# Side-chain replacements in a minibinder against a DUF4145 domain-containing protein

The target was a DUF4145 domain-containing protein from Acetobacteraceae.

Target sequence: MTLHQAQDFQYDCPCCNAKYVTFGNVMVGEILNQKDIEQMKGKGIRNVSRESQAVATCKNPDCLKMVVFNIFQCTEPHESGPLHFSGSSWHIWKTAPASKKAQASKLLPTDVRQCMLDAEQTLIADVAPRIARSTFRTALDVATNEVLRQNPGCLGEKIPKNLSSRIDMLAKAGLLTTDLKDWAHGVRGITNEDVHTVEPVRKEEAQEIADITRLILTYLFELPERVKLAKAAADAKKAEGNG

Starting binder sequence: MSPKEELYKLVGLMEQLLDYKKRKGEEPSEEMKEFVRKAARKVRKAIREGEDLEELVDEMYDNVNEFLDKFF

Predicted starting complex, target first:
């Protein structure tokens, strides 16, 4: 395989998550000829005139990692690709490592899901641990309030303002297990006193609140919603069989 | 979230529960460990062989519920 040097280009780095960072030391692999492209069309890849790979280094001084880019040209391009080589532009369709994106289940209520997407983004962006912990705590605050508002008759009490008391109330109502409650109380950042401390937040602490948040949201929303969906599907199947 | 990502999340949650038991000084039972290993193997096999992942997602949610009911 012959490698050819290409121009620096800008792209989102999948390693450090910097947006539109410069990639340098760009080396492009052998460019496929028309015969190779016809073989690719046989695999269902259409409108591709050329496909190759590039390797380049992220120029973010806090990263400097090499990324592999799978690149292609189209027979009728509608816009220019970000990578330029030998007088042509190339599109990127895949990176190694793959890009990470914030994700949250669609089974979560809309406002809870958005808080969770924001929180997951803090981990992907590798922000300061205090910020990550705060955003996951916000997701828990919104989530626990939402469940208690939906269940006002269960407890006969007003919703507590602090997170740790809301977790206790959920467990008392049978909406969380004792083990999940106990886990949550062992996590720094759950009590209001934790939030007021000036002590540095470690990465491990941010990860721990993220883990318990994901678990609690799964238990409070995703598992019950999935059971409802499974019951509805079973009822619909029974009705089909009877009709 | 894609079905593949959801499957990894669900198996990951059960693995986190095992790890929590160990951190508390409670050794998870062999039944508990095998439950998680079996789920993980099923997910990896389904992904490798290109099986219908949507149906497996439903099954894996049931597995997580069963896991919590049995061991928590």
């Amino acid at each position: 395989m012959t490698l050819h040097q290409a121009q620096d280009f800008q792209y989102d780095c999948p390693c450090c998550n910097a947006k539109y960072v410069t990639f340098g030391n760009v080396m492009v692999g052998e460019i496929l000829n028309q015969k190779d492209i016809e073989q690719m069309k046989g695999k269902g890849i259409r409108n591709v005139s050329r496909e190759s790979q590039a390797v380049a280094t992220c120029k973010n001084p806090d990263c400097l990692k090499m990324v592999v880019f799978n690149i292609f040209q189209c027979t009728e391009p509608h816009e220019s690709g970000p990578l330029h080589f030998s007088g042509s532009s190339w599109h990127i369709w895949k990176t190694a490592p793959a890009s990470k994106k914030a994700q949250a289940s669609k089974l979560l209520p809309t406002d809870v899901r958005q808080c969770m997407l924001d929180a997951e983004q803090t981990l992907i962006a590798d922000v300061a641990p205090r910020i990550a912990r705060s955003t996951f705590r916000t997701a828990l605050d919104v989530a626990t309030n939402e469940v208690l508002r939906q269940n006002p008759g269960c407890l006969g009490e007003k919703i507590p303002k602090n997170l740790s008391s809301r977790i206790d109330m959920l467990a008392k109502a049978g909406l969380l297990t004792t083990d999940l409650k106990d886990w949550a109380h062992g996590v720094r950042g759950i009590t209001n006193e934790d939030v007021h401390t000036v002590e540095p937040v470690r990465k491990e602490e941010a990860q721990e609140i993220a883990d318990i948040t994901r678990l609690i949201l799964t238990y409070l929303f995703e598992l019950p919603e999935r059971v409802k969906l499974a019951k509805a599907a079973a009822d619909a199947k029974k009705a089909e069989g009877n009709g | 979230m894609s079905p593949k990502e959801e499957l990894y999340k669900l198996v990951g949650l059960m693995e986190q529960l095992l790890d929590y038991k160990k951190r508390k000084g409670e050794e998870p039972s062999e039944e508990m460990k095998e439950f998680v290993r079996k789920a993980a193997r099923k997910v990896r096999k389904a992904i490798r062989e290109g099986e219908d992942l949507e149906e497996l997602v439903d099954e894996m949610y049931d597995n997580v519920n069963e896991f919590l009911d049995k061991f928590f």

All structures and outcomes described here were computed, and none was tested by experiment.

## 1. Gln16 to Phe

Gln16, in the binder's first helix, lay against target Asp211 and hydrogen-bonded to it. Under its replacement by Phe, predicted affinity went down, and the starting design remained the incumbent. No reliable pose emerged, but a phenyl ring cannot make that hydrogen bond and probably suited the carboxylate poorly.

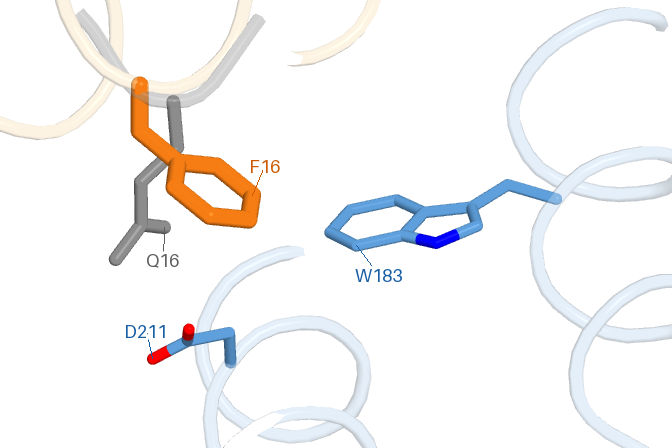
Gln16 to Phe near target Trp183 and Asp211, with the old side chain gray, the new one orange and target residues blue. Only one of the repeated predictions is pictured each time, with dashes for its possible hydrogen bonds; the description keeps to bonds found in a majority of the models.

## 2. Asp58 to Trp

Trp was evaluated in place of Asp58, a third-helix binder residue salt-bridged to target Arg226. This design was predicted to bind about as strongly as the incumbent and was not retained. The indole only grazed target Ala230, while the binder shifted, pairing its Lys21 with target Asp179. Either the original bridge mattered little or new contacts offset its loss.

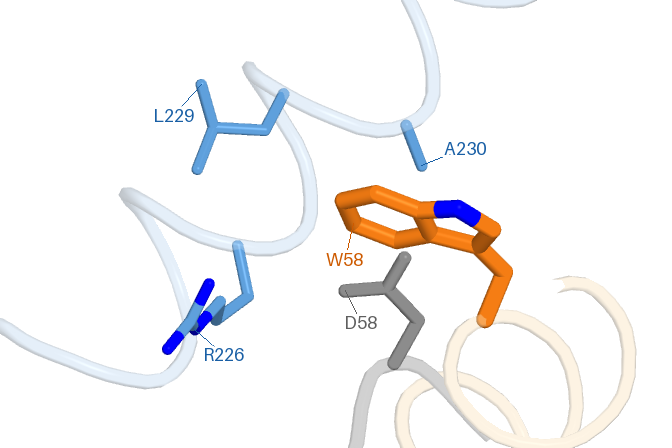
Asp58 to Trp, with target Arg226, Leu229 and Ala230.

## 3. Leu13 to Phe

Leu13, in the binder's first helix, rested on target Arg214, Leu215 and Thr218. For the Phe variant, predicted affinity stayed roughly level, and the incumbent stood. In a shifted pose, the ring kept target Leu215 and Thr218 but lost Arg214. The site apparently accommodated a larger hydrophobic group without rewarding it.

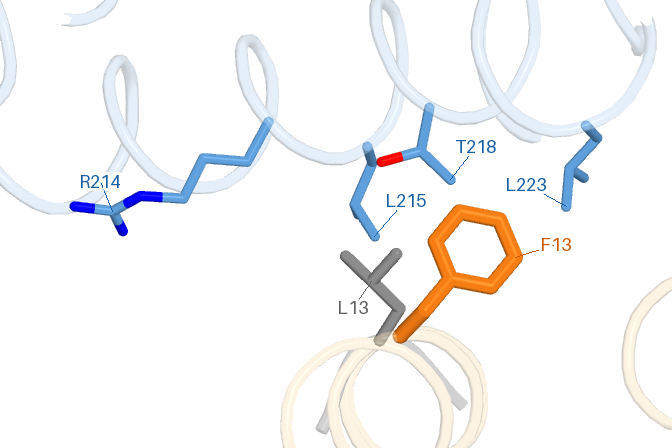
Leu13 to Phe among target Arg214, Leu215, Thr218 and Leu223.

## 4. Tyr61 to Trp

Tyr61, in the binder's third helix, packed against target Leu107, Glu222, Leu223 and Arg226, and hydrogen-bonded to Glu222. Replacing it with Trp yielded a binder expected to grip less firmly than the incumbent, so Tyr stayed. The variant could not be placed confidently. The bulkier indole, lacking the hydroxyl, may have fitted this partly polar site poorly.

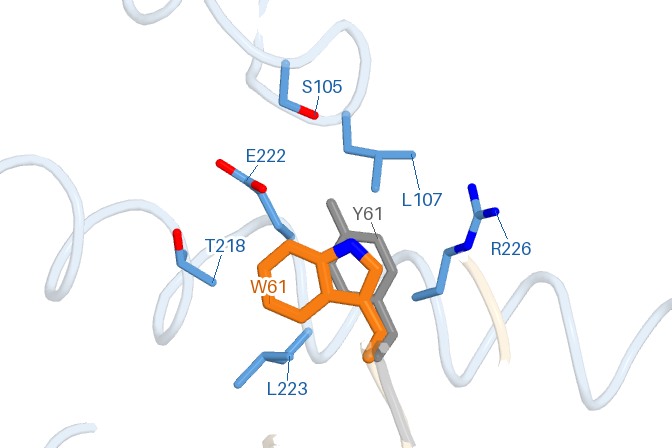
Tyr61 to Trp, overlaid on the earlier pose, with target Leu107, Glu222, Leu223 and Arg226.

## 5. Leu17 to Val

Leu17, in the binder's first helix, leaned on target Trp183 and Leu215. Under its replacement by Val, predicted affinity went up sharply, and this design became the incumbent. Val only brushed those residues, but the binder's terminal Phe72 now packed against target Leu180 and Trp183 and made a backbone hydrogen bond to Thr177. The shorter side chain plausibly left room for Phe72 to settle.

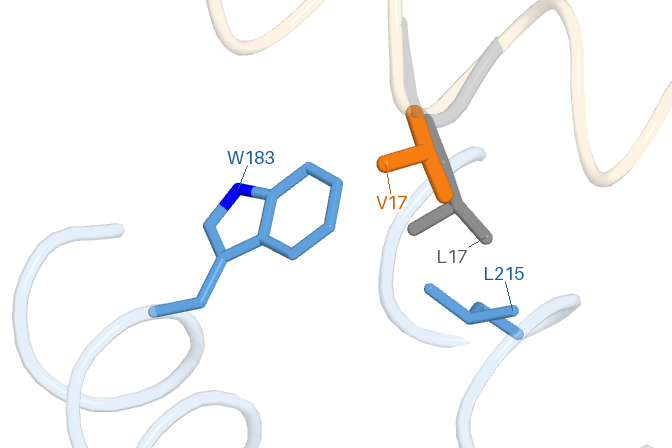
Leu17 to Val beside target Trp183 and Leu215, with the old binder overlaid on the new pose.

## 6. Val11 to Leu

Leu was evaluated at Val11, a first-helix binder residue touching target Trp93. The design was modelled as binding about as strongly as the incumbent, which was kept. Leu11 made no lasting target contact, suggesting that the original one contributed little.

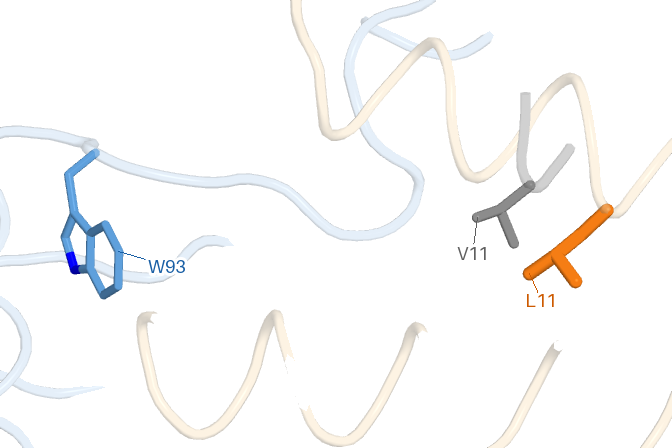
Val11 to Leu, with target Trp93.

## 7. Arg23 to Lys, Arg44 to Glu and Asn65 to Glu

Each binder helix received one replacement. Arg23 had skimmed target Asp211, Arg44 had bridged to target Glu51 and touched the target's own Phe72, and Asn65 had rested on target Leu223. For the combined variant, predicted affinity rose, and all three replacements entered the incumbent.

Binder Lys23 and Glu44 had no steady target partner, while Glu65 stayed on target Leu223. These contacts did not explain the gain, and no single replacement could be credited.

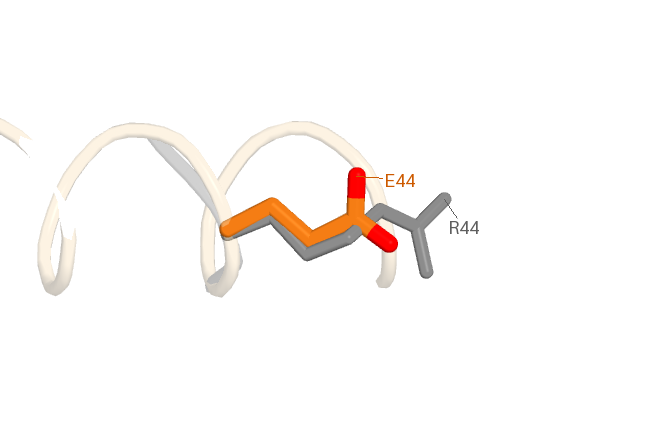
Arg44 to Glu, with the old binder overlaid on the new pose and no target residue near enough to draw.

## 8. Glu6 to Thr

Glu6, in the binder's first helix, made only glancing contact with target Ser105. Replacing it with Thr yielded a binder predicted to grip far less firmly, and it was discarded. No dependable pose was obtained. So faint a contact hardly explained the loss, although Thr, a poorer helix former, may have unsettled the helix.

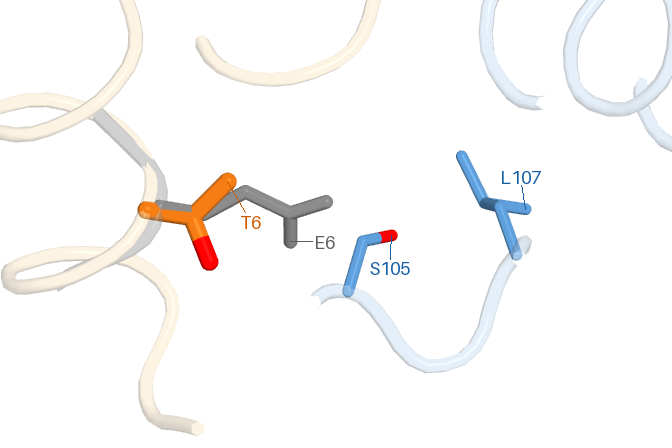
Glu6 to Thr, overlaid on the earlier pose, with target Ser105 and Leu107.

## 9. Leu13 to Tyr

Binder Leu13 still sat against target Arg214, Leu215 and Thr218. Under its replacement by Tyr, predicted affinity went down steeply, and Leu was kept. Tyr13 touched target Leu215 and Thr218 and hydrogen-bonded to the Leu215 backbone, but the pose moved, and binder Met1 and Gln16 lost their packing. Because Phe had been tolerated in an earlier background, the hydroxyl was the likelier cause, perhaps being costly to bury.

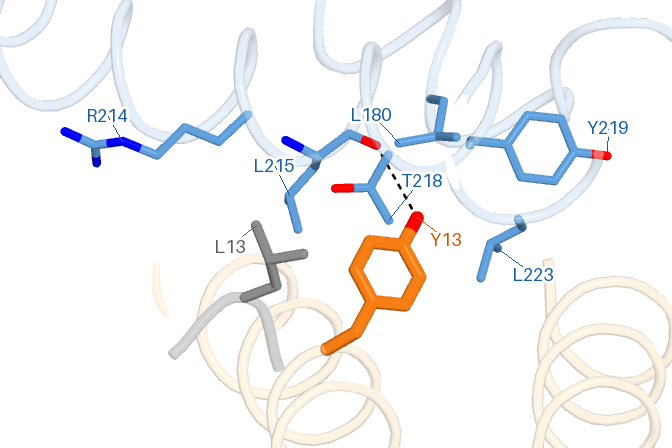
Leu13 to Tyr, with target Arg214, Leu215, Thr218 and Tyr219.

## 10. Met1 to Asn, Gln16 to Arg and Tyr61 to Lys

These binder replacements were evaluated together. Met1, in the N-terminal loop, had lain on target Gln103 and Ala104, while Gln16 and Tyr61 had hydrogen-bonded to target Asp211 and Glu222, respectively. The design was predicted to bind far more weakly than the incumbent and was dropped. Its pose was uncertain. Losing the Tyr61 ring may have contributed, but the effects could not be separated.

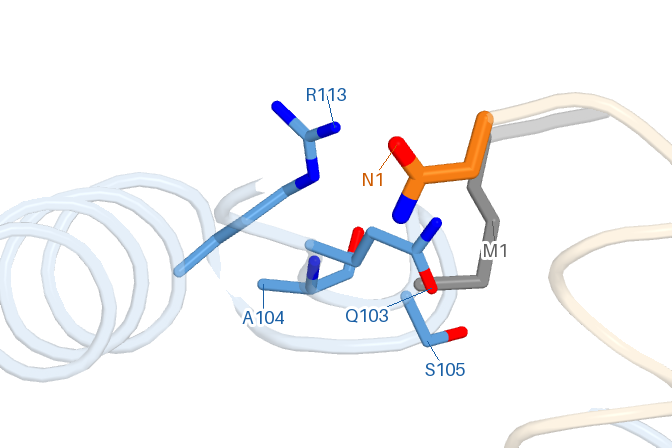
Met1 to Asn, overlaid on the earlier pose, with target Gln103, Ala104, Ser105 and Arg113.

## 11. Glu5 to Asp, Glu6 to Tyr and Glu65 to Lys

In the binder, first-helix Glu5 had touched target Gln103, Glu6 had grazed target Ser105, and Glu65 had rested on target Leu223. For the triple variant, predicted affinity fell far below that of the incumbent, which stood. No trustworthy pose emerged. Binder Lys65 might have been repelled by target Arg226, though either accompanying replacement could have been responsible.

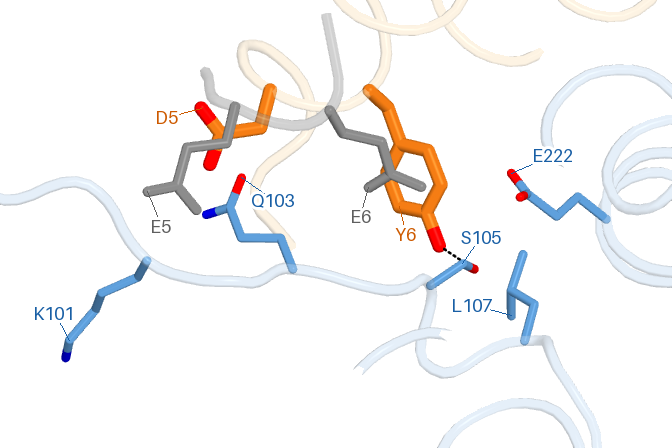
Glu6 to Tyr and Glu5 to Asp, with target Lys101, Gln103, Ser105, Leu107 and Glu222.

## 12. Phe72 to Tyr

Phe72, in the binder's C-terminal loop, lay against target Asp179, Leu180 and Trp183, with a backbone hydrogen bond to Thr177. Replacing it with Tyr yielded a binder expected to grip far less firmly, so Phe remained. Tyr kept these contacts and added a backbone-to-backbone hydrogen bond with target Asp179, leaving the loss unexplained. One possibility was the cost of stripping water from its hydroxyl.

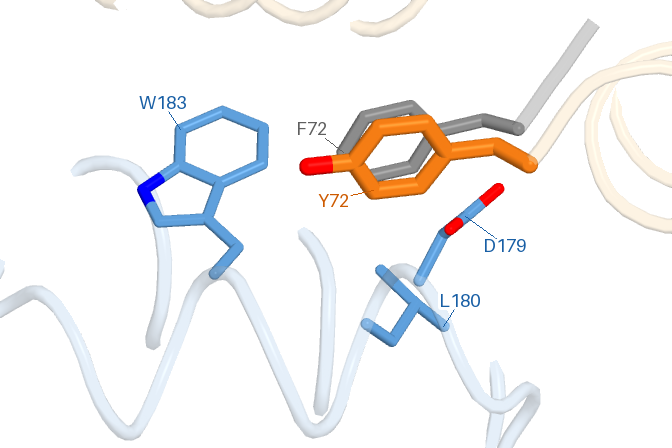
Binder Phe72 to Tyr, with target Asp179, Leu180 and Trp183.

## 13. Glu5 to Arg

Binder Glu5 lay against target Gln103. Under its replacement by Arg, predicted affinity went down greatly, and the incumbent was unchanged. The complex could not be modelled reliably, but the reversed charge may have been repelled by nearby target Lys101.

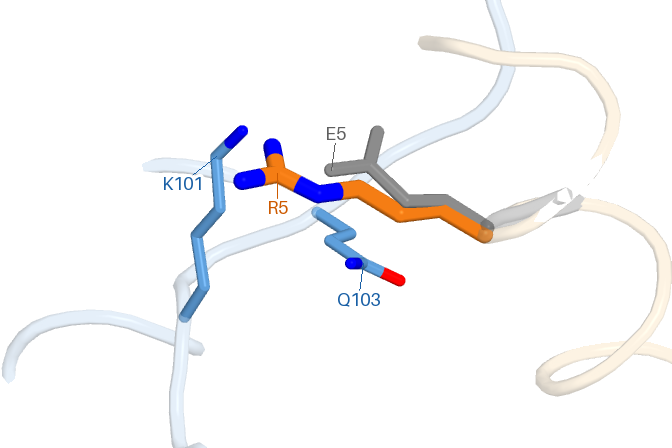
Glu5 to Arg, overlaid on the earlier pose, with target Lys101 and Gln103.

## 14. Val17 to Glu

Glu was evaluated at binder Val17, which lightly touched target Trp183 and Leu215. This design was computed to bind far more weakly than the incumbent and was set aside. Its placement was unresolved. A carboxylate probably could not be buried comfortably in a hydrophobic site that had favored small, nonpolar Val.

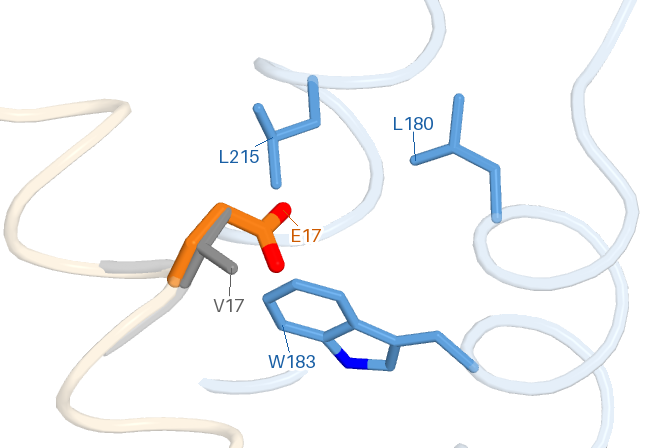
Val17 to Glu, overlaid on the earlier pose, with target Leu180, Trp183 and Leu215.

## 15. Lys9 to Arg

Lys9, in the binder's first helix, formed a salt bridge with target Glu222. For the Arg variant, predicted affinity rose, making it the incumbent. The bridge persisted, binder Ile47 and Arg48 gained packing against target Trp93, and binder Tyr61 lost contact with target Leu223. The broader guanidinium group may have engaged the carboxylate with better geometry.

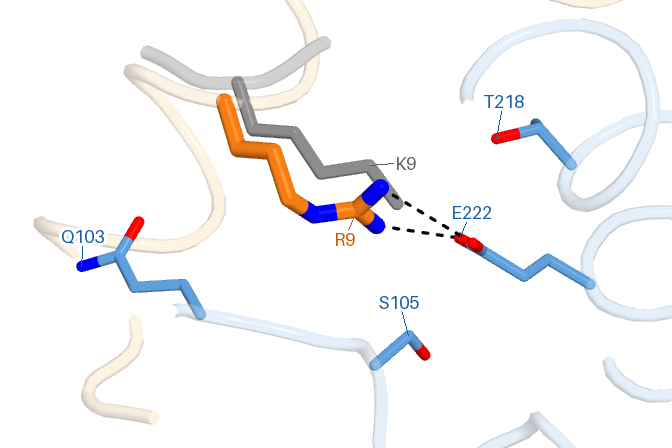
Lys9 to Arg, with target Gln103, Ser105, Thr218 and Glu222.

## 16. Lys4 to Met, Glu5 to Leu and Asp58 to Asn

In the incumbent, first-helix Lys4 brushed target Trp93, Glu5 now bridged to target Lys101, and Asp58 scarcely reached target Arg226. Replacing all three yielded a binder predicted to grip far less firmly, and none was kept.

The pose shifted: binder Met4 had no steady partner, Leu5 skimmed target Gln103, and Asn58 grazed target Arg226. Binder Arg48 also lost its bridge to target Glu51. Removing the acid at position 5 was a plausible cause, consistent with design 13, but was not isolated here.

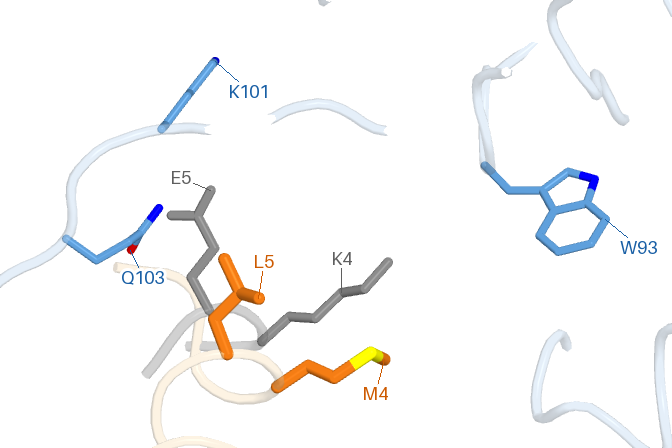
Glu5 to Leu and Lys4 to Met, with target Trp93, Lys101 and Gln103.

## The final design and the target's preferences

Design 15 was the best overall, with a confidently modelled interface and far stronger predicted binding than the start. It carried Leu17 to Val, Arg23 to Lys, Arg44 to Glu, Asn65 to Glu and Lys9 to Arg.

Final binder sequence: MSPKEELYRLVGLMEQVLDYKKKKGEEPSEEMKEFVRKAARKVEKAIREGEDLEELVDEMYDNVEEFLDKFF

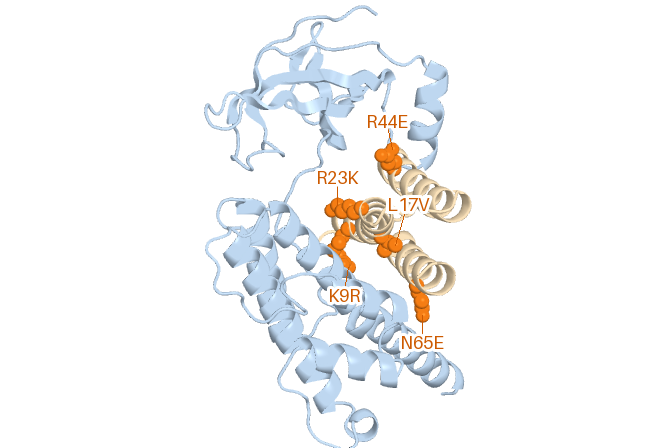
The final complex, with the target pale blue, the binder pale orange and side chains differing from the start as orange spheres.

The predictions favored nonpolar binder residues over target Leu180, Trp183 and Leu215: Leu or Phe at position 13, a small Val at 17 and Phe at 72. Around them, they favored Gln16 against target Asp211, and Tyr61 and Arg9 against target Glu222. Complementary charges completed the final model, with binder Glu5 pairing with target Lys101, Glu44 with target Lys94, Arg48 with target Glu51, and Asp62 and Glu65 with target Arg226, although most of these pairs were not tested singly.

The predictions disfavored Tyr at binder positions 13 and 72, an acid at 17, Arg at 5, Thr at 6, Phe at 16 and Trp at 61. Enlarging a side chain to an aromatic ring never improved predicted binding, whereas the largest gain came from shortening a leucine to valine.